# A minibinder for a Saprospira thioesterase domain

The target is a thioesterase domain-containing protein from Saprospira, possibly just one domain of it. The site spans helical surfaces, a strand leading into a loop, a second loop and the C-terminal tail.

Target sequence: MSKEKIAFVKAHEGQHIEGNISGLGAWLNAKILSVNEKTGMLQLEFEVRPDMLNPMSSLHGGAISAILDESMGMQLFVLSEDRAYYATSLQLDFVRAAFEGQKVIAQPELIRIGKRSANMRCLLLDQEGKVLAHGSSNYLQIPSS

Starting binder, a 63-residue helical miniprotein: SKVSFLYLFVKQNRGAPIDIEQVKRALRRLFEGEELEEILRKVEAAGDNEELVEVLKRVREKE

Predicted complex (target, then binder):
Amino acid sequence: MSKEKIAFVKAHEGQHIEGNISGLGAWLNAKILSVNEKTGMLQLEFEVRPDMLNPMSSLHGGAISAILDESMGMQLFVLSEDRAYYATSLQLDFVRAAFEGQKVIAQPELIRIGKRSANMRCLLLDQEGKVLAHGSSNYLQIPSS
Amino acid sequence: SKVSFLYLFVKQNRGAPIDIEQVKRALRRLFEGEELEEILRKVEAAGDNEELVEVLKRVREKE
């Protein structure tokens, strides 16, 4: 499972992810920027679109939240095997504004994956490597039948 | 293939309840016309998650 998913992601480097079951996820329109074939660690790219702006014309905090949540969830999905998780927390800090037309890069990181729980964190960077936001999430395994 | 991600997600989660309407919405974002209608009929005819996985597997194989 995980090996097949890493191969899928590697084959689609430079492309947008299609077939997201989540409408919110599809709306974010993540592009796979890179994957480490040995570790499965992703970099995902998102474009700041007009409908993602807050009233001050910067990337909306809610959109940043969705980007971080989607990116950590995607990373966990790629690395997990025959197990499903649901998020039980999302914590984040907004550090620097991003603006329409910019590309932002999410770098999700697996902190720990166990039988019943997982912990993830994620940085969101601009194209110069400056931190725009960061967050973390805890996950619990959905009981299998 | 454009259905591969959806297939892999459904396959991994087949031991838990799957919202068939979300699967159908995802398929509507990927396909259109006669091809979409044929796929949706097969999805609606699937009696459980294992059959749904097989439907999506065959869609991927045709791509």
């Amino acid at each position: 499972m995980s090996k097949e998913k890493i191969a899928f992601v590697k084959a689609h480097e430079g492309q947008h992810i299609e077939g997201n079951i989540s409408g919110l996820g599809a709306w974010l329109n993540a592009k796979i920027l890179s994957v480490n074939e040995k570790t499965g660690m992703l970099q995902l790219e998102f474009e700041v679109r007009p409908d993602m702006l807050n009233p001050m014309s910067s990337l909306h905090g809610g959109a940043i939240s969705a980007i971080l949540d989607e990116s950590m969830g995607m990373q966990l999905f790629v690395l997990s095997e025959d197990r499903a998780y649901y998020a039980t927390s999302l914590q984040l800090d907004f550090v620097r504004a991003a603006f329409e037309g910019q590309k932002v890069i999410a770098q999700p990181e697996l902190i720990r994956i166990g039988k019943r729980s997982a912990n993830m964190r994620c940085l969101l960077l601009d194209q110069e490597g400056k931190v725009l936001a960061h967050g973390s999430s805890n996950y619990l395994q959905i009981p299998s039948s | 293939s454009k259905v591969s991600f959806l297939y892999l997600f459904v396959k991994q989660n087949r031991g838990a309840p799957i919202d068939i309407e979300q699967v159908k919405r995802a398929l509507r974002r990927l396909f259109e016309g006669e091809e979409l209608e044929e796929i949706l009929r097969k999805v609606e005819a699937a009696g459980d998650n294992e059959e749904l996985v097989e439907v999506l597997k065959r869609v991927r194989e045709k791509e």

Every structure and binding outcome here is computed, not measured. Mutated residues are always the binder's, and the residues they contact are the target's.

## p.Leu6Phe + p.Gln12Glu

In the first helix, Leu6 rests against Gly19 and Ile21, while Gln12 hydrogen-bonds to Lys5, Ser80 and the Arg83 backbone. Do these mutations favour binding or disfavour it?

They are predicted to disfavour it strongly. Phe6 keeps leucine's partners, but Glu12 loses those hydrogen bonds and sits near the target's Glu4, so charge repulsion may contribute.

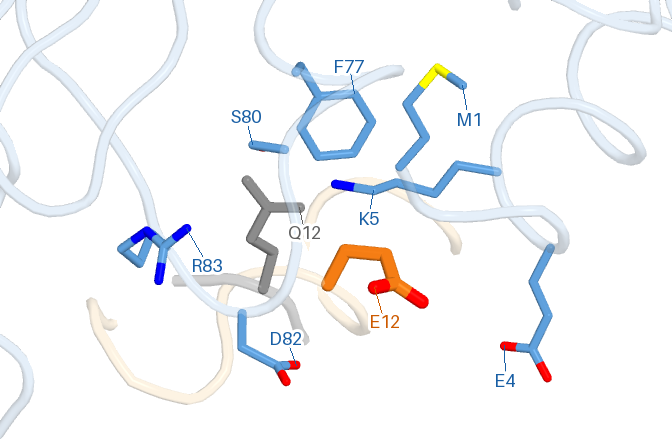
p.Gln12Glu near target Glu4, Lys5, Ser80 and Arg83, with the old side chain gray, the new one orange and the target blue. Here and below, any dashes link polar atoms that lie close in one sampled model; some don't hold up in repeat predictions, and the text doesn't count them.

## p.Asn13Val + p.Arg29Tyr

Asn13 grazes Ala84. Arg29, in the second helix, hydrogen-bonds to the Asn20 and Ile21 backbones. How does this design stack up against the starting binder?

Its predicted binding falls behind. Val13 settles against Ala84, but Tyr29 finds no lasting partner. Arginine's long reach and hydrogen-bond donors probably suit that loop better.

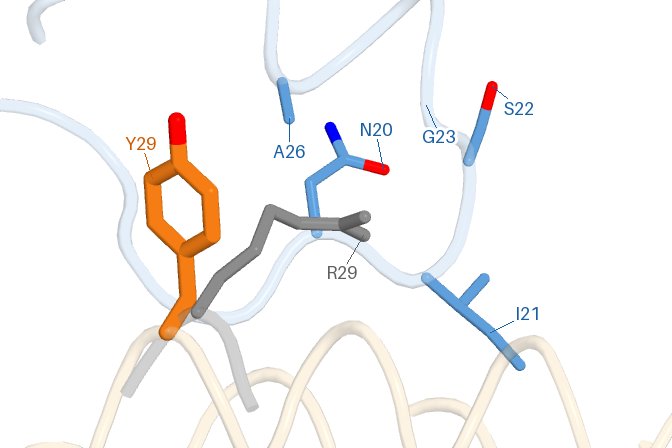
p.Arg29Tyr near target Asn20, Ile21 and Ala26.

## p.Tyr7Leu + p.Leu8Tyr + p.Lys11Arg

Tyr7 brushes Glu4, Leu8 lies against Glu4 and Phe8, and Lys11 forms a salt bridge with Glu4. Suppose all three were mutated: what would happen to binding?

It is expected to weaken greatly. Tyr8 hydrogen-bonds to the Lys5 backbone, but Leu7 and Arg11 hold no contact, and binder Phe5 loses Met74 and Phe77. The larger ring at position 8 may disturb neighbouring packing.

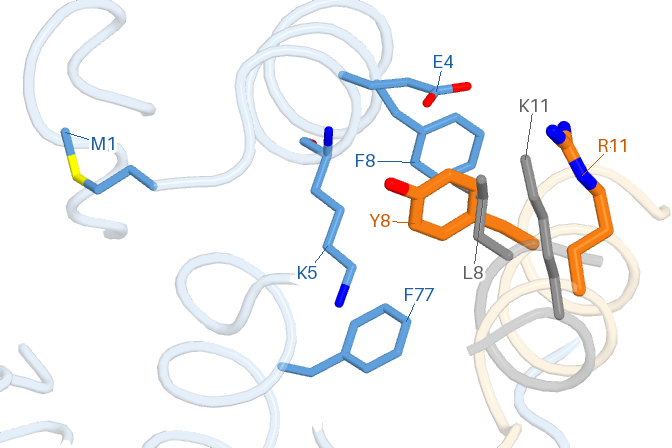
p.Leu8Tyr + p.Lys11Arg near target Glu4, Lys5, Phe8 and Phe77.

## p.Phe9Ala + p.Arg29Gln

Phe9 touches Ile21 and Phe77, and Arg29 bonds to the loop backbone. Is this pair harmful or helpful to the complex?

Harmful, by prediction. Ala9 reaches only Phe77, and Gln29 merely skims the target. Both shorter side chains appear to loosen the hold on the target's Ile21 loop.

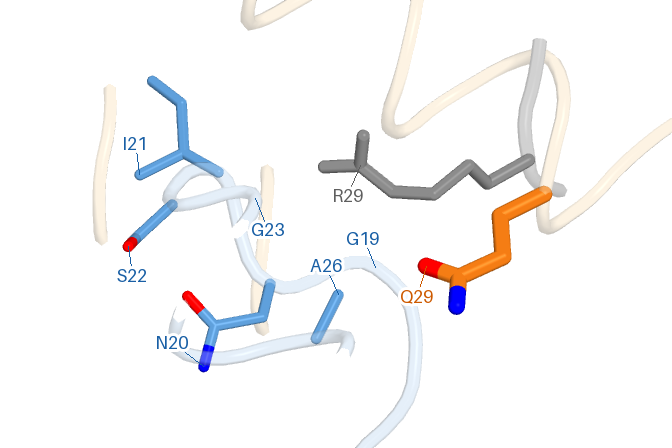
p.Arg29Gln near target Gly19, Asn20, Ile21 and Ala26.

## p.Gly15Asn + p.Ala16Tyr

In the loop after the first helix, Gly15 hydrogen-bonds through its backbone to Ser145, and Ala16 hardly reaches Ile142. Assuming this design were built, would it beat the starting binder?

Most likely, yes, and it becomes the best design so far. Asn15 makes only glancing contact, but Tyr16 lies against Ala84, Ile142, Pro143 and Ser144 and hydrogen-bonds to the Ala84 and Ile142 backbones. A large ring with a polar tip plausibly ties into the target's loop and tail together.

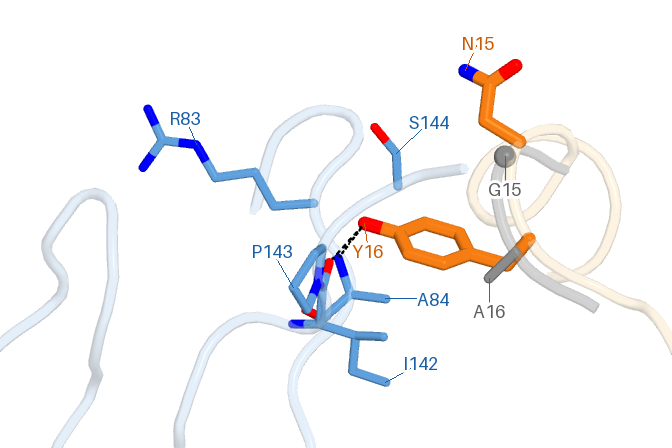
p.Gly15Asn + p.Ala16Tyr near target Ala84, Ile142, Pro143 and Ser144.

## p.Phe5Tyr + p.Phe9Gln

Phe5 nestles among Phe8, Ile17, Asn20, Met74 and Phe77, while Phe9 touches Ile21 and Phe77. Weaker or stronger: the binder with both replaced?

Stronger, as modelled, so both mutations are carried forward. Tyr5 keeps the old partners and adds Gly19. Gln9 retains the packing and hydrogen-bonds to the Gly19 and Ile21 backbones. Its amide may satisfy polar groups that phenylalanine cannot, though neither mutation is tested alone.

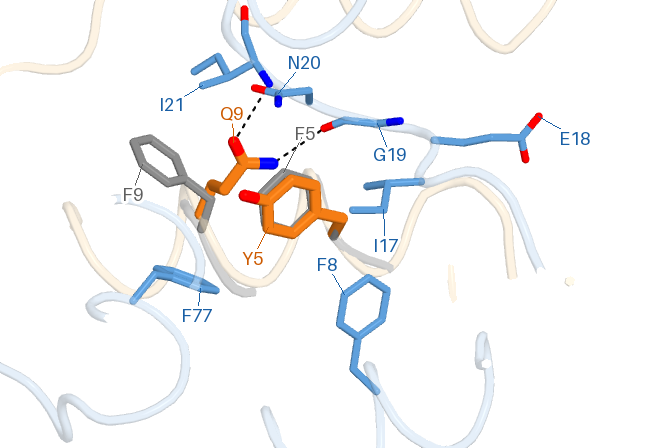
p.Phe5Tyr + p.Phe9Gln near target Phe8, Gly19, Ile21 and Phe77.

## p.Gln12His + p.Asn13Tyr + p.Glu50Asp

Gln12 bonds to Lys5, Ser80 and Arg83, Asn13 grazes Ala84, and Glu50, in the fourth helix, has no stable target contact. Do these mutations favour binding or disfavour it?

The prediction is heavily against them. His12 bonds to Lys5 and the Glu81 and Arg83 backbones, Tyr13 meets Ala84, and Asp50 remains unengaged. Elsewhere, binder Arg60 loses its salt bridge to Glu4, and binder Leu6 its backbone bond to Gly19. These losses may outweigh the gains.

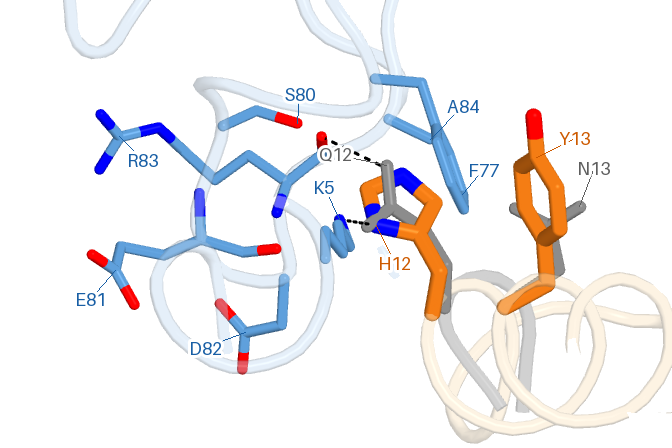
p.Gln12His + p.Asn13Tyr near target Lys5, Glu81, Arg83 and Ala84.

## p.Gln12His + p.Asn13Tyr

The same Gln12 and Asn13 contacts are at stake, now with Glu50 untouched. How does this pair compare with the best design so far?

It trails in predicted binding, though by less. The new side chains bond much as before, and binder Leu6 again loses its Gly19 bond, but Arg60 keeps its salt bridge. Asp50 therefore seems to add an indirect cost, perhaps because aspartate suits helices less than glutamate does.

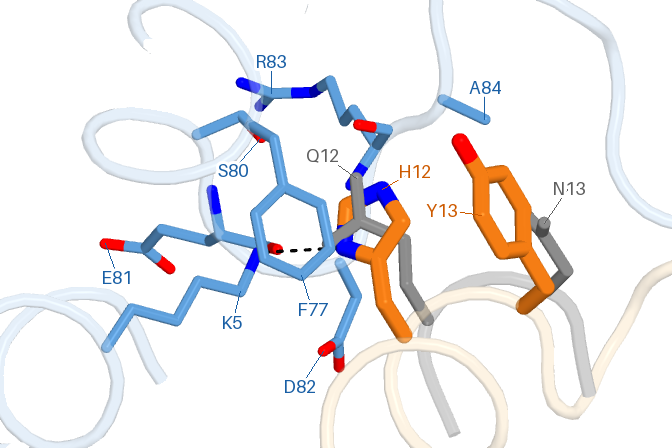
p.Gln12His + p.Asn13Tyr beside target Phe77, Asp82 and Ala84.

## p.Gln9His + p.Arg29Val

Gln9 and Arg29 both hydrogen-bond to backbone in the target's Gly19–Ile21 loop. If both were replaced, what would happen to binding?

It would probably weaken sharply. His9 touches only Phe77, and Val29 has no steady partner. Valine's side chain cannot hydrogen-bond, and histidine's ring may be unable to match glutamine's geometry.

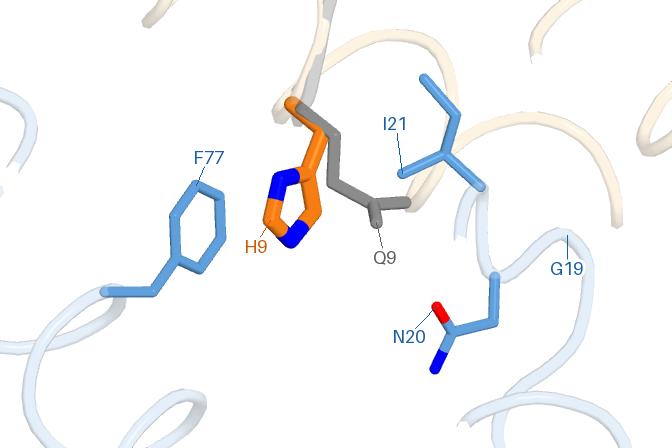
p.Gln9His near target Gly19, Ile21 and Phe77.

## p.Gln12Lys + p.Tyr16Thr

Gln12 bonds to Lys5, Ser80 and Arg83, while Tyr16 covers Ala84 and the tail. Are these mutations harmful or helpful?

They are computed to be harmful. Lys12 leans on Phe77 and Ala84 without hydrogen bonds, and Thr16 scarcely reaches Ile142. Losing either the polar network or the ring's broad surface could account for this.

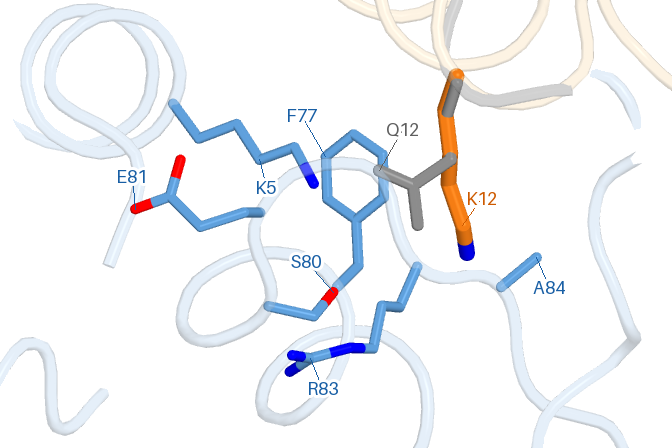
p.Gln12Lys near target Lys5, Phe77, Ser80 and Ala84.

## p.Leu6Phe + p.Leu8Met + p.Gln22His

Leu6 meets Gly19 and Ile21, Leu8 meets Glu4, Phe8 and Phe77, and Gln22, in the second helix, meets Ile21. Would this design outbind the best design so far?

Probably not; it is predicted to fall far short. All three keep their partners, and Met8 adds Lys5, but binder Tyr5 and Gln9 lose their hold on Gly19. Phe6 may crowd the loop, although it never appears alone.

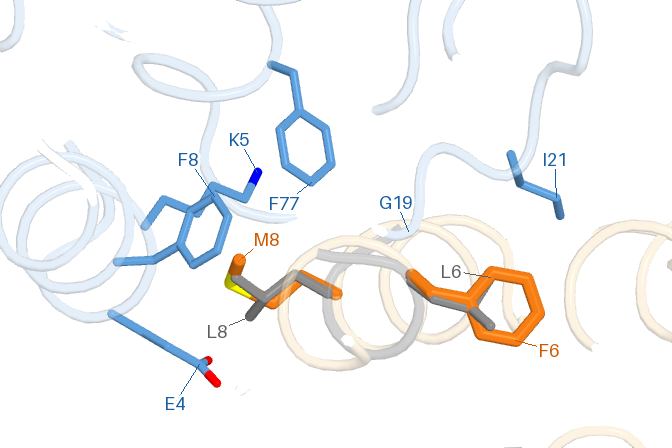
p.Leu6Phe + p.Leu8Met near target Phe8, Gly19, Ile21 and Phe77.

## p.Gln12His + p.Asn13Tyr + p.Asp19Asn

Gln12 has its polar network, Asn13 skims Ala84, and Asp19, in a binder loop, makes no lasting target contact. Weaker or stronger with all three mutated?

Stronger, the prediction says, making this the best design so far. His12 again bonds to Lys5, Glu81 and Arg83, Tyr13 rests on Ala84, and this time binder Leu6 keeps its Gly19 bond. Only p.Asp19Asn separates this design from the pair that trailed, yet Asn19 has no steady partner. Removing a charge may help indirectly, but its contacts offer no explanation.

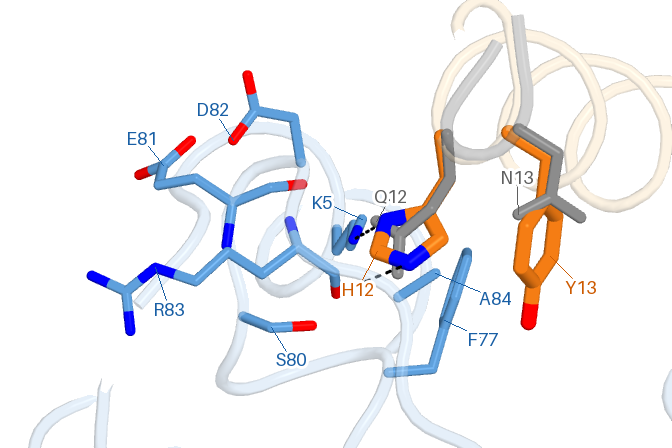
p.Gln12His + p.Asn13Tyr with target Lys5, Glu81, Arg83 and Ala84.

## p.Leu6Asn + p.Gln9Asp + p.Gln22Arg

Leu6, Gln9 and Gln22 all surround Ile21, and Gln9 also bonds to the loop backbone. Does replacing them favour binding or disfavour it?

Predicted binding suffers badly. No reliable bound arrangement emerges, so new contacts cannot be read. Asn6 gives up hydrophobic surface and Asp9 lacks glutamine's donor group, and either could matter.

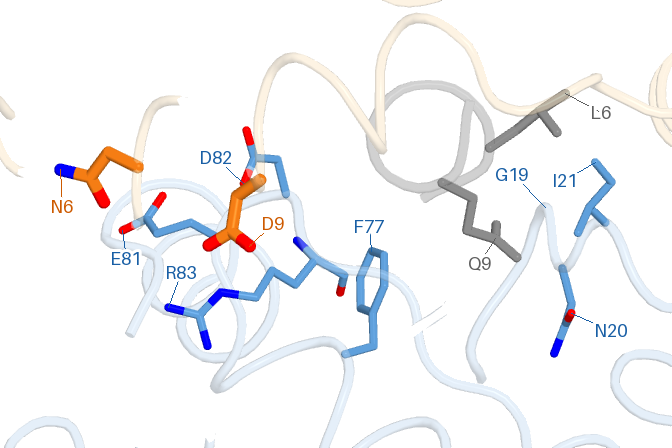
p.Leu6Asn + p.Gln9Asp, overlaid on the earlier design's pose, near target Gly19, Ile21 and Phe77.

## p.Tyr16Val + p.Leu30Arg

Tyr16 bonds to the Ala84 and Ile142 backbones, while Leu30, in the second helix, lies against Glu18 and Gly19. Where does this design stand against the best design so far?

Behind it in modelled binding. Arg30 gains a salt bridge with Glu18, but Val16 touches only Ile142. Like threonine, valine seems too small to span the loop and tail.

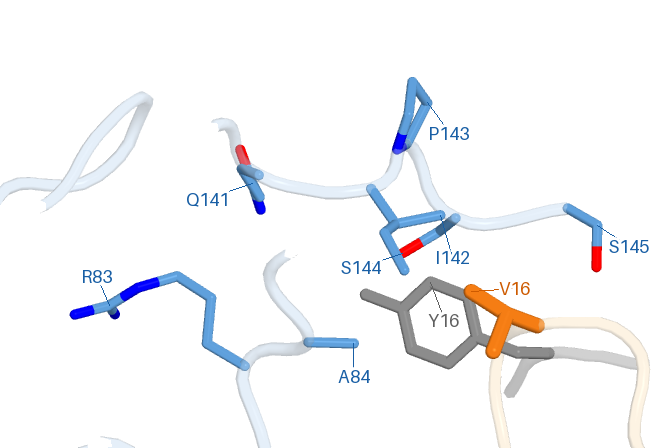
p.Tyr16Val near target Ala84, Ile142, Pro143 and Ser144.

## p.Gln9Glu + p.Asn15Leu + p.Arg29Lys

Gln9 bonds to the Gly19 and Ile21 backbones, Asn15 to Ser145, and Arg29 to the Asn20 backbone. Suppose these mutations were introduced: how would binding change?

It would likely weaken. Leu15 keeps a backbone bond to Ser145, but Glu9 loses the Gly19 bond and Lys29 only brushes Ala26. The loop appears to prefer the donor groups of glutamine and arginine.

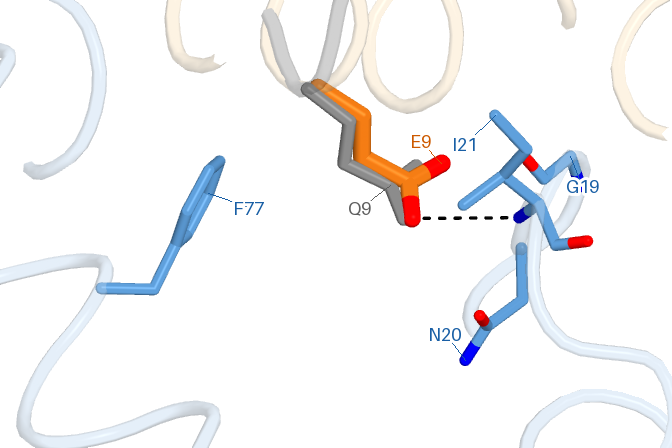
p.Gln9Glu near target Gly19, Asn20 and Ile21.

## p.Val23Gln + p.Arg60Pro

Val23, in the second helix, lightly touches Ile21, and Arg60, in the fourth, forms a salt bridge with Glu4. Is this pair harmful or helpful?

Very harmful, by prediction, and the binder cannot be placed with confidence. Proline removes the charge and tends to break helices, while a polar residue at position 23 might unsettle the binder's own packing.

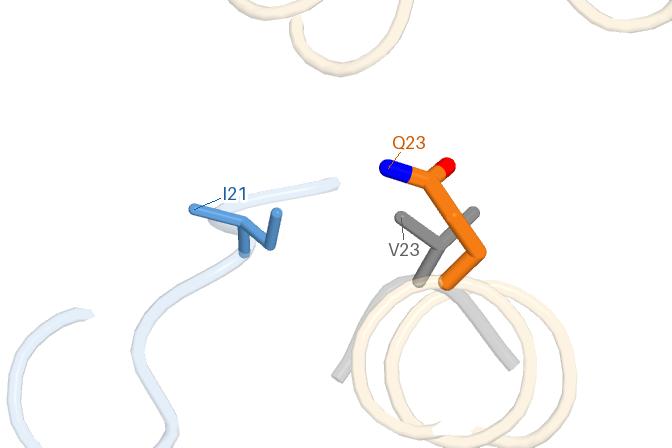
p.Val23Gln, overlaid on the earlier design's pose, beside target Ile21.

## The resulting binder

The best design overall carries p.Phe5Tyr + p.Phe9Gln + p.Gln12His + p.Asn13Tyr + p.Gly15Asn + p.Ala16Tyr + p.Asp19Asn. Its interface is modelled with confidence, and its predicted binding is far better than the starting binder's.

Final sequence: SKVSYLYLQVKHYRNYPINIEQVKRALRRLFEGEELEEILRKVEAAGDNEELVEVLKRVREKE

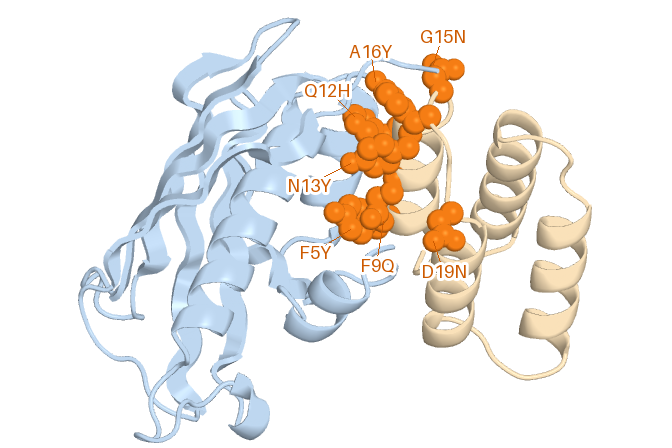
The final complex, with the target pale blue, the binder pale orange and side chains that differ from the start as orange spheres.

## What this target wants

The predictions favour an aromatic ring at binder position 5, against the target's Phe8, Ile17, Met74 and Phe77, with leucines at 6 and 8. Exposed target backbone appears to reward well-placed donors: binder Gln9 and Arg29 for the Gly19–Ile21 loop, and Tyr16 for Ala84 and the tail. Binder Lys11 and Arg60 complement the target's Glu4. Position 12 suits a neutral hydrogen-bonding side chain, though binder His12 and Tyr13 come out ahead only alongside Asn19.

Because mutations come in groups, the warnings are tentative. The predictions disfavour designs with larger rings at binder positions 6 or 8, acids at 9 or 12, lysine at 12, small residues at 16, replacements for Arg29, aspartate at 50 or proline at 60.